Designing a nanobody against an Anaerolineae phosphoesterase

The target is a phosphoesterase from an Anaerolineae bacterium: MAEEVAMLFGVVSDTHGYFQPGLRKLFKGVDHILHAGDIDSQSVMAALEEIAPVTAVHGNVDRGLLAARYPAWLDMEVEGHRLLLVHRGGRVLQAEPTLAAILRRICPDIVVYGHTHRAQAGWEGSIYSFNPGLGGRPRLGIRPSAGLLVVEPGRVEGTIHML

The starting nanobody, numbered sequentially along its chain: QVQLVESGGGLVQAGGSLRLSCAASGRTDRIKAMGWFRQAPGKERDIVAAIYIYIPATYYADSVKGRFTISRDNAKNTVYLQMNSLKPEDTAVYYCNALLLASPNSEDYDSWGQGTQVTVSS

Structure prediction before any mutation:
Amino acid sequence: MAEEVAMLFGVVSDTHGYFQPGLRKLFKGVDHILHAGDIDSQSVMAALEEIAPVTAVHGNVDRGLLAARYPAWLDMEVEGHRLLLVHRGGRVLQAEPTLAAILRRICPDIVVYGHTHRAQAGWEGSIYSFNPGLGGRPRLGIRPSAGLLVVEPGRVEGTIHML
Amino acid sequence: QVQLVESGGGLVQAGGSLRLSCAASGRTDRIKAMGWFRQAPGKERDIVAAIYIYIPATYYADSVKGRFTISRDNAKNTVYLQMNSLKPEDTAVYYCNALLLASPNSEDYDSWGQGTQVTVSS
């Protein structure tokens, strides 16, 4: 039996300056953390990086150094898959023109996004779409969540976890 | 503390090539990404390219994609920017930057080199 090396991501978004303490347990043992934007404070980044290295994009509320230091979107090759990390994601045909152009050029297999505060995981055509939900303080009608994303050759699997 | 030393700038004719180097020293264990920014006269400092250490990712600004390549020599803590098919628009001071792992003391957010001039003539 051949064992493939898998990349295990912790995935969080829209923390809005609040570090959910449950993330320490959920992300224990992840290889890397992806933050899909709306970070709002360095203290959140510091707390996450006590767990694992973080790659992030900036979101709508990220200002100053956060917006200057993190790109608006980032693509990468992970275990044979093209992953796009972006704050405002979703369906290609419903994307704003700028985002739609990025999606067409990159042709990703995986889109990790945030912004909507609504957790979502699943295939949209040939693209695995993953939004970890609202990673910060609870809001009316929205329970905080984060995700785990396993990426290995020929397989992408994400799970959403309530905090 | 992380110190960055750039080299490789200069004057080159349009269509030519240059290779920039950036050597990191000090607390290089704290670096999570390295890259290049550039600033043309009268303009803001803009990202050019970045390479990430803990994940196999690179970033390129649209204006340089296909012409510039960023690479890293892990053993020497050195990042290179290979710049091909240079245009007068690429004329700028190029700054190396290292993004650091976040810390509760947050004063060491990133580090910058002093910059190296690239001038592309017609």
């Amino acid at each position: 039996m051949a064992e493939e090396v898998a990349m295990l991501f912790g995935v969080v978004s829209d923390t809005h300056g609040y570090f959910q303490p449950g993330l320490r347990k959920l992300f224990k043992g992840v290889d890397h953390i992806l933050h899909a934007g709306d970070i709002d404070s360095q203290s959140v980044m510091a707390a996450l990086e006590e767990i694992a290295p973080v790659t992030a994009v900036h979101g709508n509320v990220d200002r100053g150094l956060l917006a200057a230091r993190y790109p608006a979107w980032l693509d990468m090759e992970v275990e044979g898959h093209r992953l796009l990390l972006v704050h405002r994601g979703g369906r290609v045909l419903q994307a704003e023109p700028t985002l739609a152009a990025i999606l067409r050029r990159i042709c990703p297999d995986i889109v990790v996004y945030g912004h909507t505060h609504r957790a979502q995981a699943g295939w949209e055509g040939s693209i695995y779409s993953f939004n970890p939900g609202l990673g910060g303080r609870p809001r009316l009608g929205i329970r905080p969540s984060a995700g785990l994303l396993v990426v290995e050759p020929g397989r992408v699997e994400g799970t959403i976890h309530m905090l | 503390q992380v110190q960055l030393v750039e080299s490789g700038g200069g004057l080159v004719q349009a269509g030519g090539s240059l290779r920039l180097s950036c050597a990191a020293s000090g607390r290089t264990d704290r670096i999570k990404a390295m890259g290049w920014f550039r600033q043309a006269p009268g303009k803001e400092r803009d990202i050019v390219a970045a390479i990430y250490i803990y994940i196999p990712a690179t970033y390129y600004a649209d204006s340089v994609k296909g012409r510039f390549t960023i690479s890293r020599d892990n053993a020497k803590n050195t990042v290179y920017l290979q710049m091909n098919s240079l245009k007068p628009e690429d004329t700028a001071v190029y700054y190396c930057n290292a993004l650091l792992l976040a810390s509760p003391n947050s004063e060491d957010y990133d580090s910058w080199g002093q910059g190296t001039q690239v001038t592309v003539s017609s």

All structures and outcomes here are computed predictions, untested by experiment.

Q: In the binder, K32 forms a salt bridge with target E49 and a hydrogen bond to the target's V54 backbone, while Y54 and L101 rest against target P53 and E49, respectively. Is a candidate with K32H, Y54F and L101Y predicted to bind more strongly than the starting design?

A: No, much more weakly, so the starting design remains the parent sequence. The candidate cannot be placed reliably on the target, and no single change can be blamed.

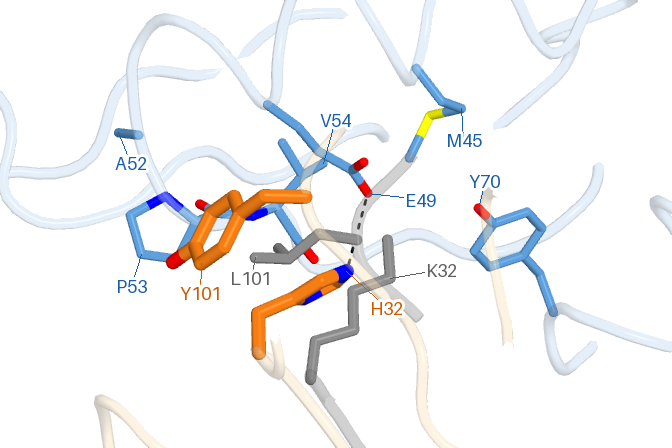
L101Y and K32H near target E49, P53 and V54, with old side chains in gray, new ones in orange and target residues in blue. These views use one predicted model apiece and draw its polar contacts as dashes; the text counts only contacts that most of the models share.

Q: Binder L100, in CDR3, only grazes target E49. Is modelled binding preserved, improved or reduced following L100V?

A: Greatly reduced, with no dependable binding geometry. So faint a contact does not explain the loss, though beta-branched valine may alter the loop's shape.

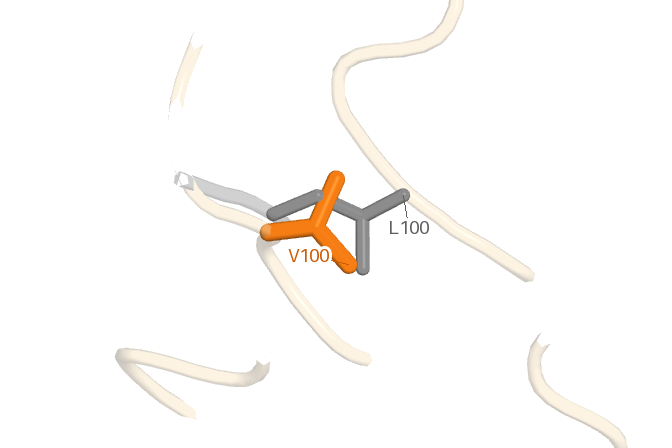
L100V, with no target residue close enough to be drawn.

Q: Binder L101 lies against target E49. What is the predicted binding outcome of L101Y alone?

A: A large reduction. The new contacts are uncertain, but the bulkier ring may fit poorly with its neighbors as they stand in this parent sequence.

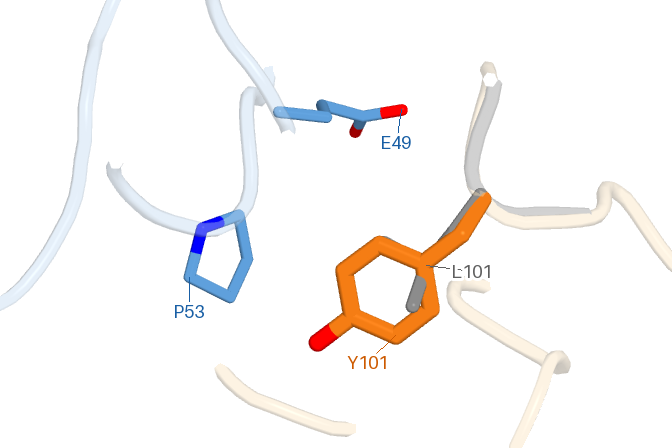
L101Y overlaid on the parent structure, beside target E49 and P53.

Q: Binder I55, in CDR2, nestles against target F9, H32 and M76, while binder K32 and L101 both meet target E49. Is the combined effect of K32H, I55V and L101Y on computed affinity enhancing, neutral or detrimental?

A: Strongly detrimental, and no clear complex emerges. Valine may cover the largely nonpolar patch less fully, but L101Y is already harmful alone.

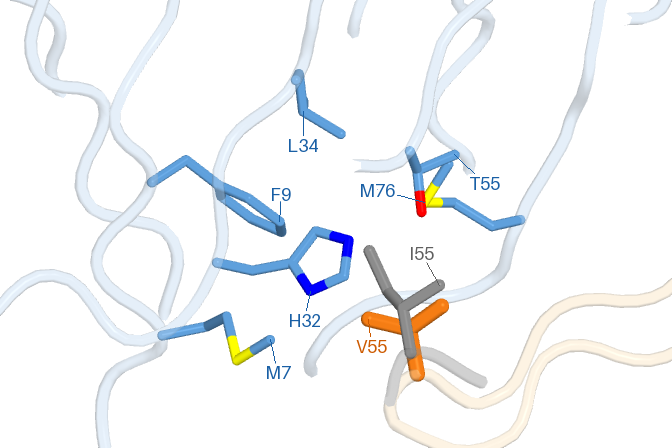
I55V overlaid on the parent structure, near target F9, H32 and M76.

Q: Binder K32 pairs with target E49, binder Y54 touches target P53, and binder Y109 lies against target Q42, L65 and R69. Is the candidate with K32E, Y54W and Y109W expected to bind more strongly than the parent sequence?

A: No, far more weakly, and its placement is unresolved. Glutamate could repel target E49, although either large tryptophan could also contribute.

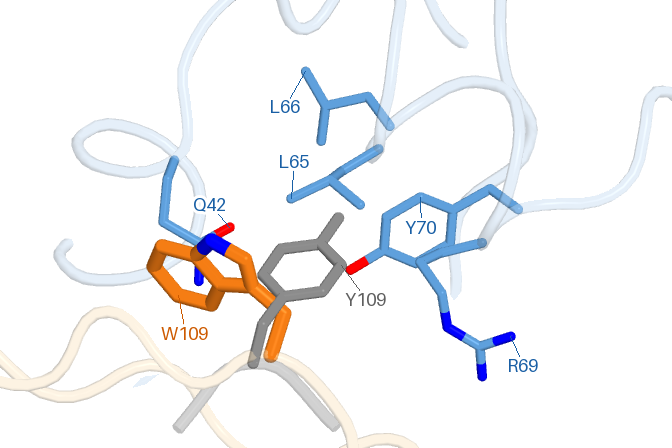
Y109W superimposed on the parent structure, near target Q42, L65 and R69.

Q: Binder K32, in CDR1, links target E49 and the V54 backbone. Does K32Y alone preserve, improve or reduce predicted binding?

A: It reduces it sharply, leaving no trustworthy view of the contacts. Tyrosine gives up the salt bridge and is probably too bulky to offer a substitute bond here.

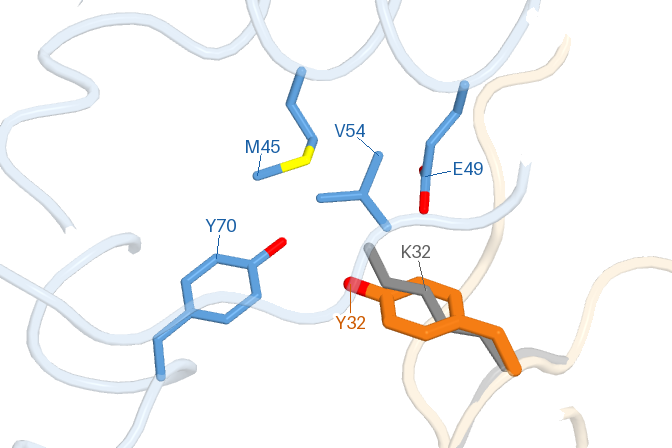
K32Y superimposed on the parent structure, among target M45, E49, V54 and Y70.

Q: Binder Y54 and L101 contact target P53 and E49, respectively, and binder S103 brushes target A46. What is the modelled binding outcome of Y54S, L101D and S103W?

A: A large reduction, without a settled orientation. Serine removes a ring from beside target P53, and aspartate brings like charge near target E49. Either could hurt, as could the added tryptophan.

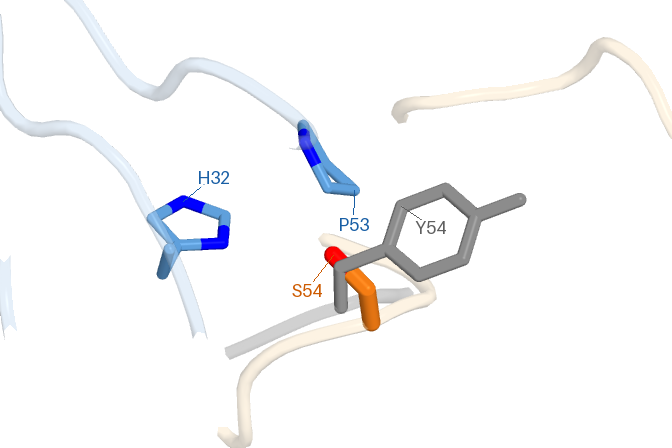
Y54S overlaid on the parent structure, beside target H32 and P53.

Q: Binder A102 sits against target M45 and A46, and its backbone hydrogen-bonds to target E49. How would you classify the effect of A102H on predicted affinity: enhancing, neutral or detrimental?

A: Strongly detrimental. The candidate has no convincing fit, perhaps because histidine is too large to let the loop backbone approach this target helix.

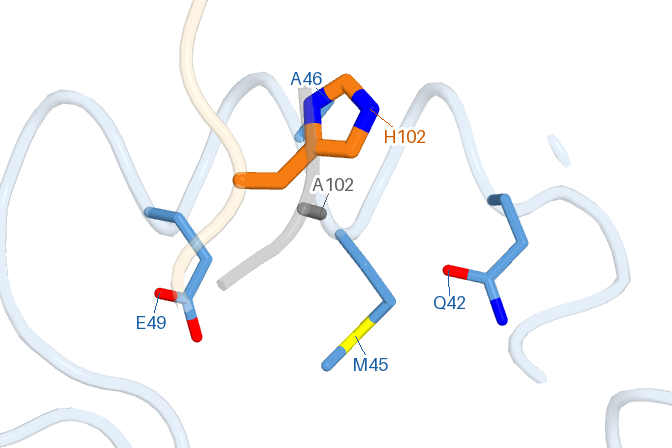
A102H near target Q42, M45, A46 and E49.

Q: Binder Y52 leans on target L74, binder A102 meets target M45 and A46, and binder S106 skims target Q42. Do Y52F, A102Y and S106G give a stronger predicted binder than the parent sequence?

A: No, a much weaker one, with uncertain contacts. Crowding at binder position 102 would agree with A102H, but the lost hydroxyl and the flexible glycine are not tested separately.

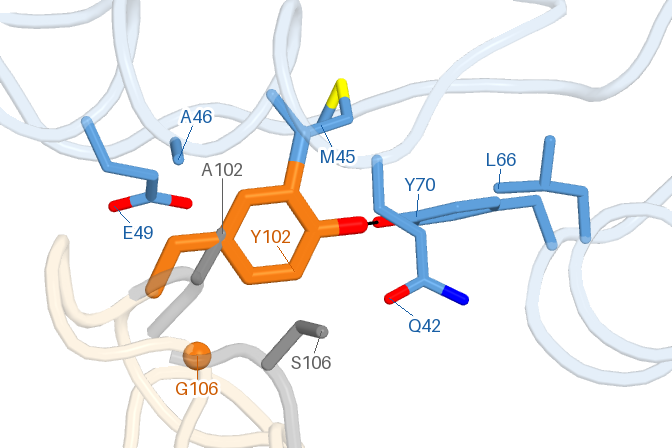
A102Y and S106G near target Q42, M45, A46 and E49.

Q: Binder K32 and A102 both bond to target E49, and binder I55 covers target F9, H32 and M76. Is computed binding preserved, improved or reduced following K32S, I55F and A102N?

A: Greatly reduced, and the binder's position is unclear. Serine may be too short to reach target E49, while phenylalanine and asparagine may crowd their sites.

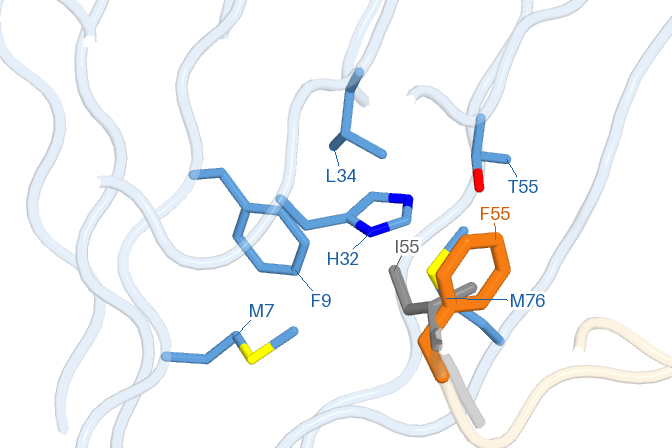
I55F superimposed on the parent structure, near target F9, H32 and M76.

Q: Binder P56, in CDR2, makes only glancing contact with target M76 and E77. What is the predicted binding outcome of P56R?

A: An improvement, and this candidate becomes the parent sequence. Binder R56 lies along target E77, forming a salt bridge and a hydrogen bond between backbones, while binder L99 loses contact with target R69. The gain plausibly comes from complementary charge and from a backbone NH, which proline lacks, that can bond to the target strand.

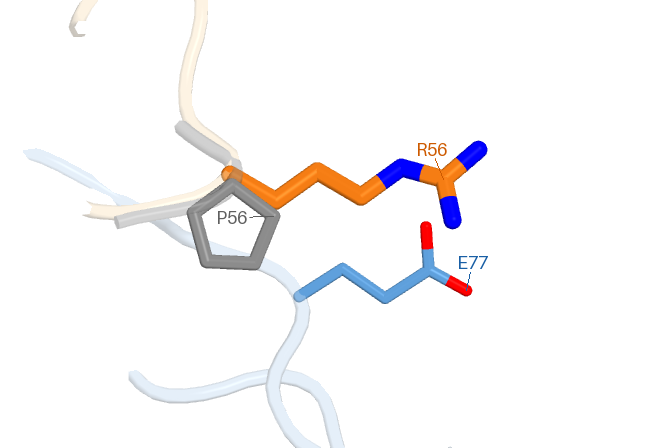
P56R beside target E77.

Q: In the new parent sequence, binder L101 still rests on target E49. Is L101G enhancing, neutral or detrimental for modelled affinity?

A: Strongly detrimental, with no reliable arrangement of the complex. Glycine removes the side-chain contact and may make CDR3 too flexible.

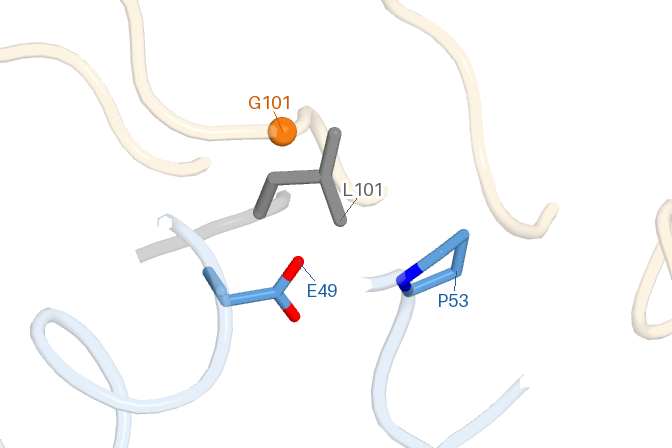
L101G near target E49 and P53.

Q: Binder A57 tucks against target L74 and M76. Is the A57R candidate expected to bind more strongly than the parent sequence?

A: No, far more weakly. Its contacts cannot be assigned, but a long, charged side chain probably suits this close, nonpolar surface poorly, even with acidic residues nearby.

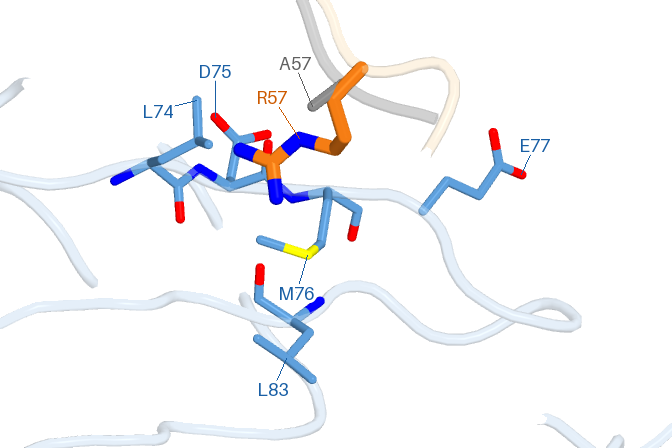
A57R overlaid on the parent structure, near target L74, D75, M76 and E77.

Q: Binder Y54, in CDR2, rests against target P53. Is predicted binding preserved, improved or reduced following Y54F alone?

A: Improved, so Y54F joins P56R in the parent sequence. Binder F54 keeps the contact with target P53, and binder L99 again meets target R69. The ring appears sufficient against nonpolar proline, though the contacts do not clearly show why removing the hydroxyl helps.

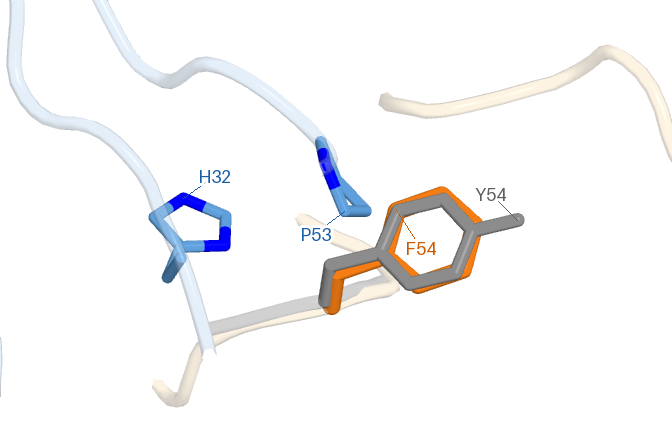
Y54F beside target H32 and P53.

Q: Binder T58 lightly touches target L74 and D75, binder A102 fits against target M45 and A46, and binder P104 grazes target A46 and E50. What is the computed binding outcome of T58K, A102I and P104A?

A: A large reduction, with no well-defined interface. Extra bulk at binder position 102 is again a suspect, but the other changes may share the blame.

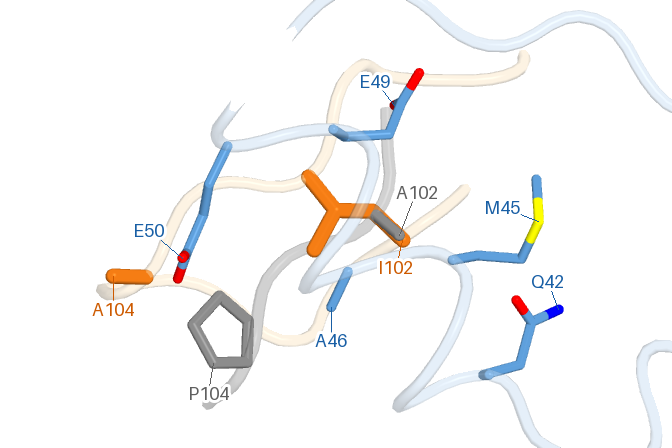
A102I and P104A near target M45, A46, E49 and E50.

Q: Binder K32 now bonds to target E49, Y70 and the V54 backbone. Binder L100 brushes target E49, and binder L101 contacts target E49 and P53. Are K32H, L100V and L101Y together enhancing, neutral or detrimental for predicted affinity?

A: Enhancing, and all three are kept. Binder H32 hydrogen-bonds to target E49 and lies against target E49, P53 and V54. Binder Y101 covers target A52 and P53, while V100 still hardly reaches target E49.

The whole binder shifts. Its framework F37 meets target R69, its I47 forms a backbone hydrogen bond with target A68, and its Y52 reaches target T55. In exchange, binder R56 loses its packing and backbone bond with target E77, and binder A57 leaves target L74.

L100V and L101Y each fare badly alone, as do the earlier candidates containing K32H, so the changes may depend on one another to support the new orientation. The parent sequence also differs from those tests, so P56R and Y54F may play a part.

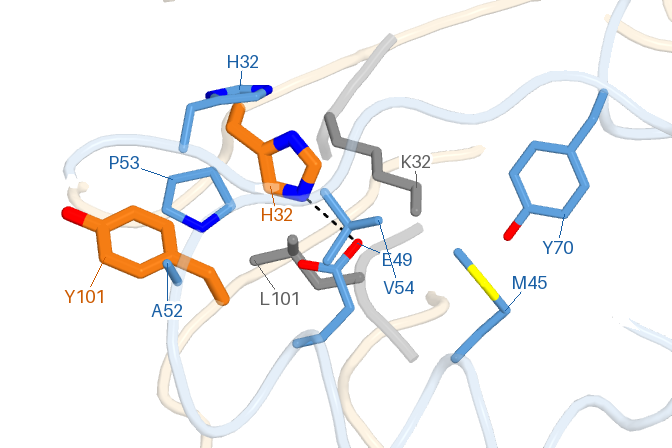
K32H and L101Y near target E49, A52, P53 and V54.

The best design carries K32H, Y54F, P56R, L100V and L101Y, and is predicted to bind far better than the start: QVQLVESGGGLVQAGGSLRLSCAASGRTDRIHAMGWFRQAPGKERDIVAAIYIFIRATYYADSVKGRFTISRDNAKNTVYLQMNSLKPEDTAVYYCNALVYASPNSEDYDSWGQGTQVTVSS

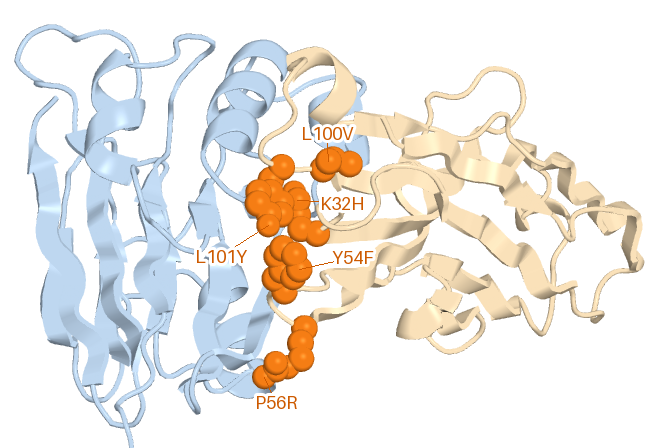
The final complex, with the target in pale blue, the binder in pale orange and side chains that differ from the start as orange spheres.

The predictions favor a binder that offers hydrogen bonds to target E49 and rings to the surface around target P53. Binder H32 and the A102 backbone supply the bonds, and F54 and Y101 supply the rings, although H32 and Y101 are favored only together with V100 in the final background. Alanine appears to suit binder positions 57 and 102, which sit close to a target strand and helix.

Around this center, the modelled interface uses nonpolar or aromatic side chains at binder Y52, I55 and Y59 to cover target L74, M76 and P71. Binder Y109 hydrogen-bonds to target Q42, acidic binder D110 pairs with target R69, and framework F37 and I47 extend the contact. Arginine is favored over proline at binder position 56, though its hold on target E77 loosens in the final orientation.

The predictions argue against bulk at binder positions 57 and 102, tyrosine at 32, glycine at 101 and, less certainly, acidic side chains facing target E49. They also favor retesting changes in combination, since one that is harmful alone can belong to a better design.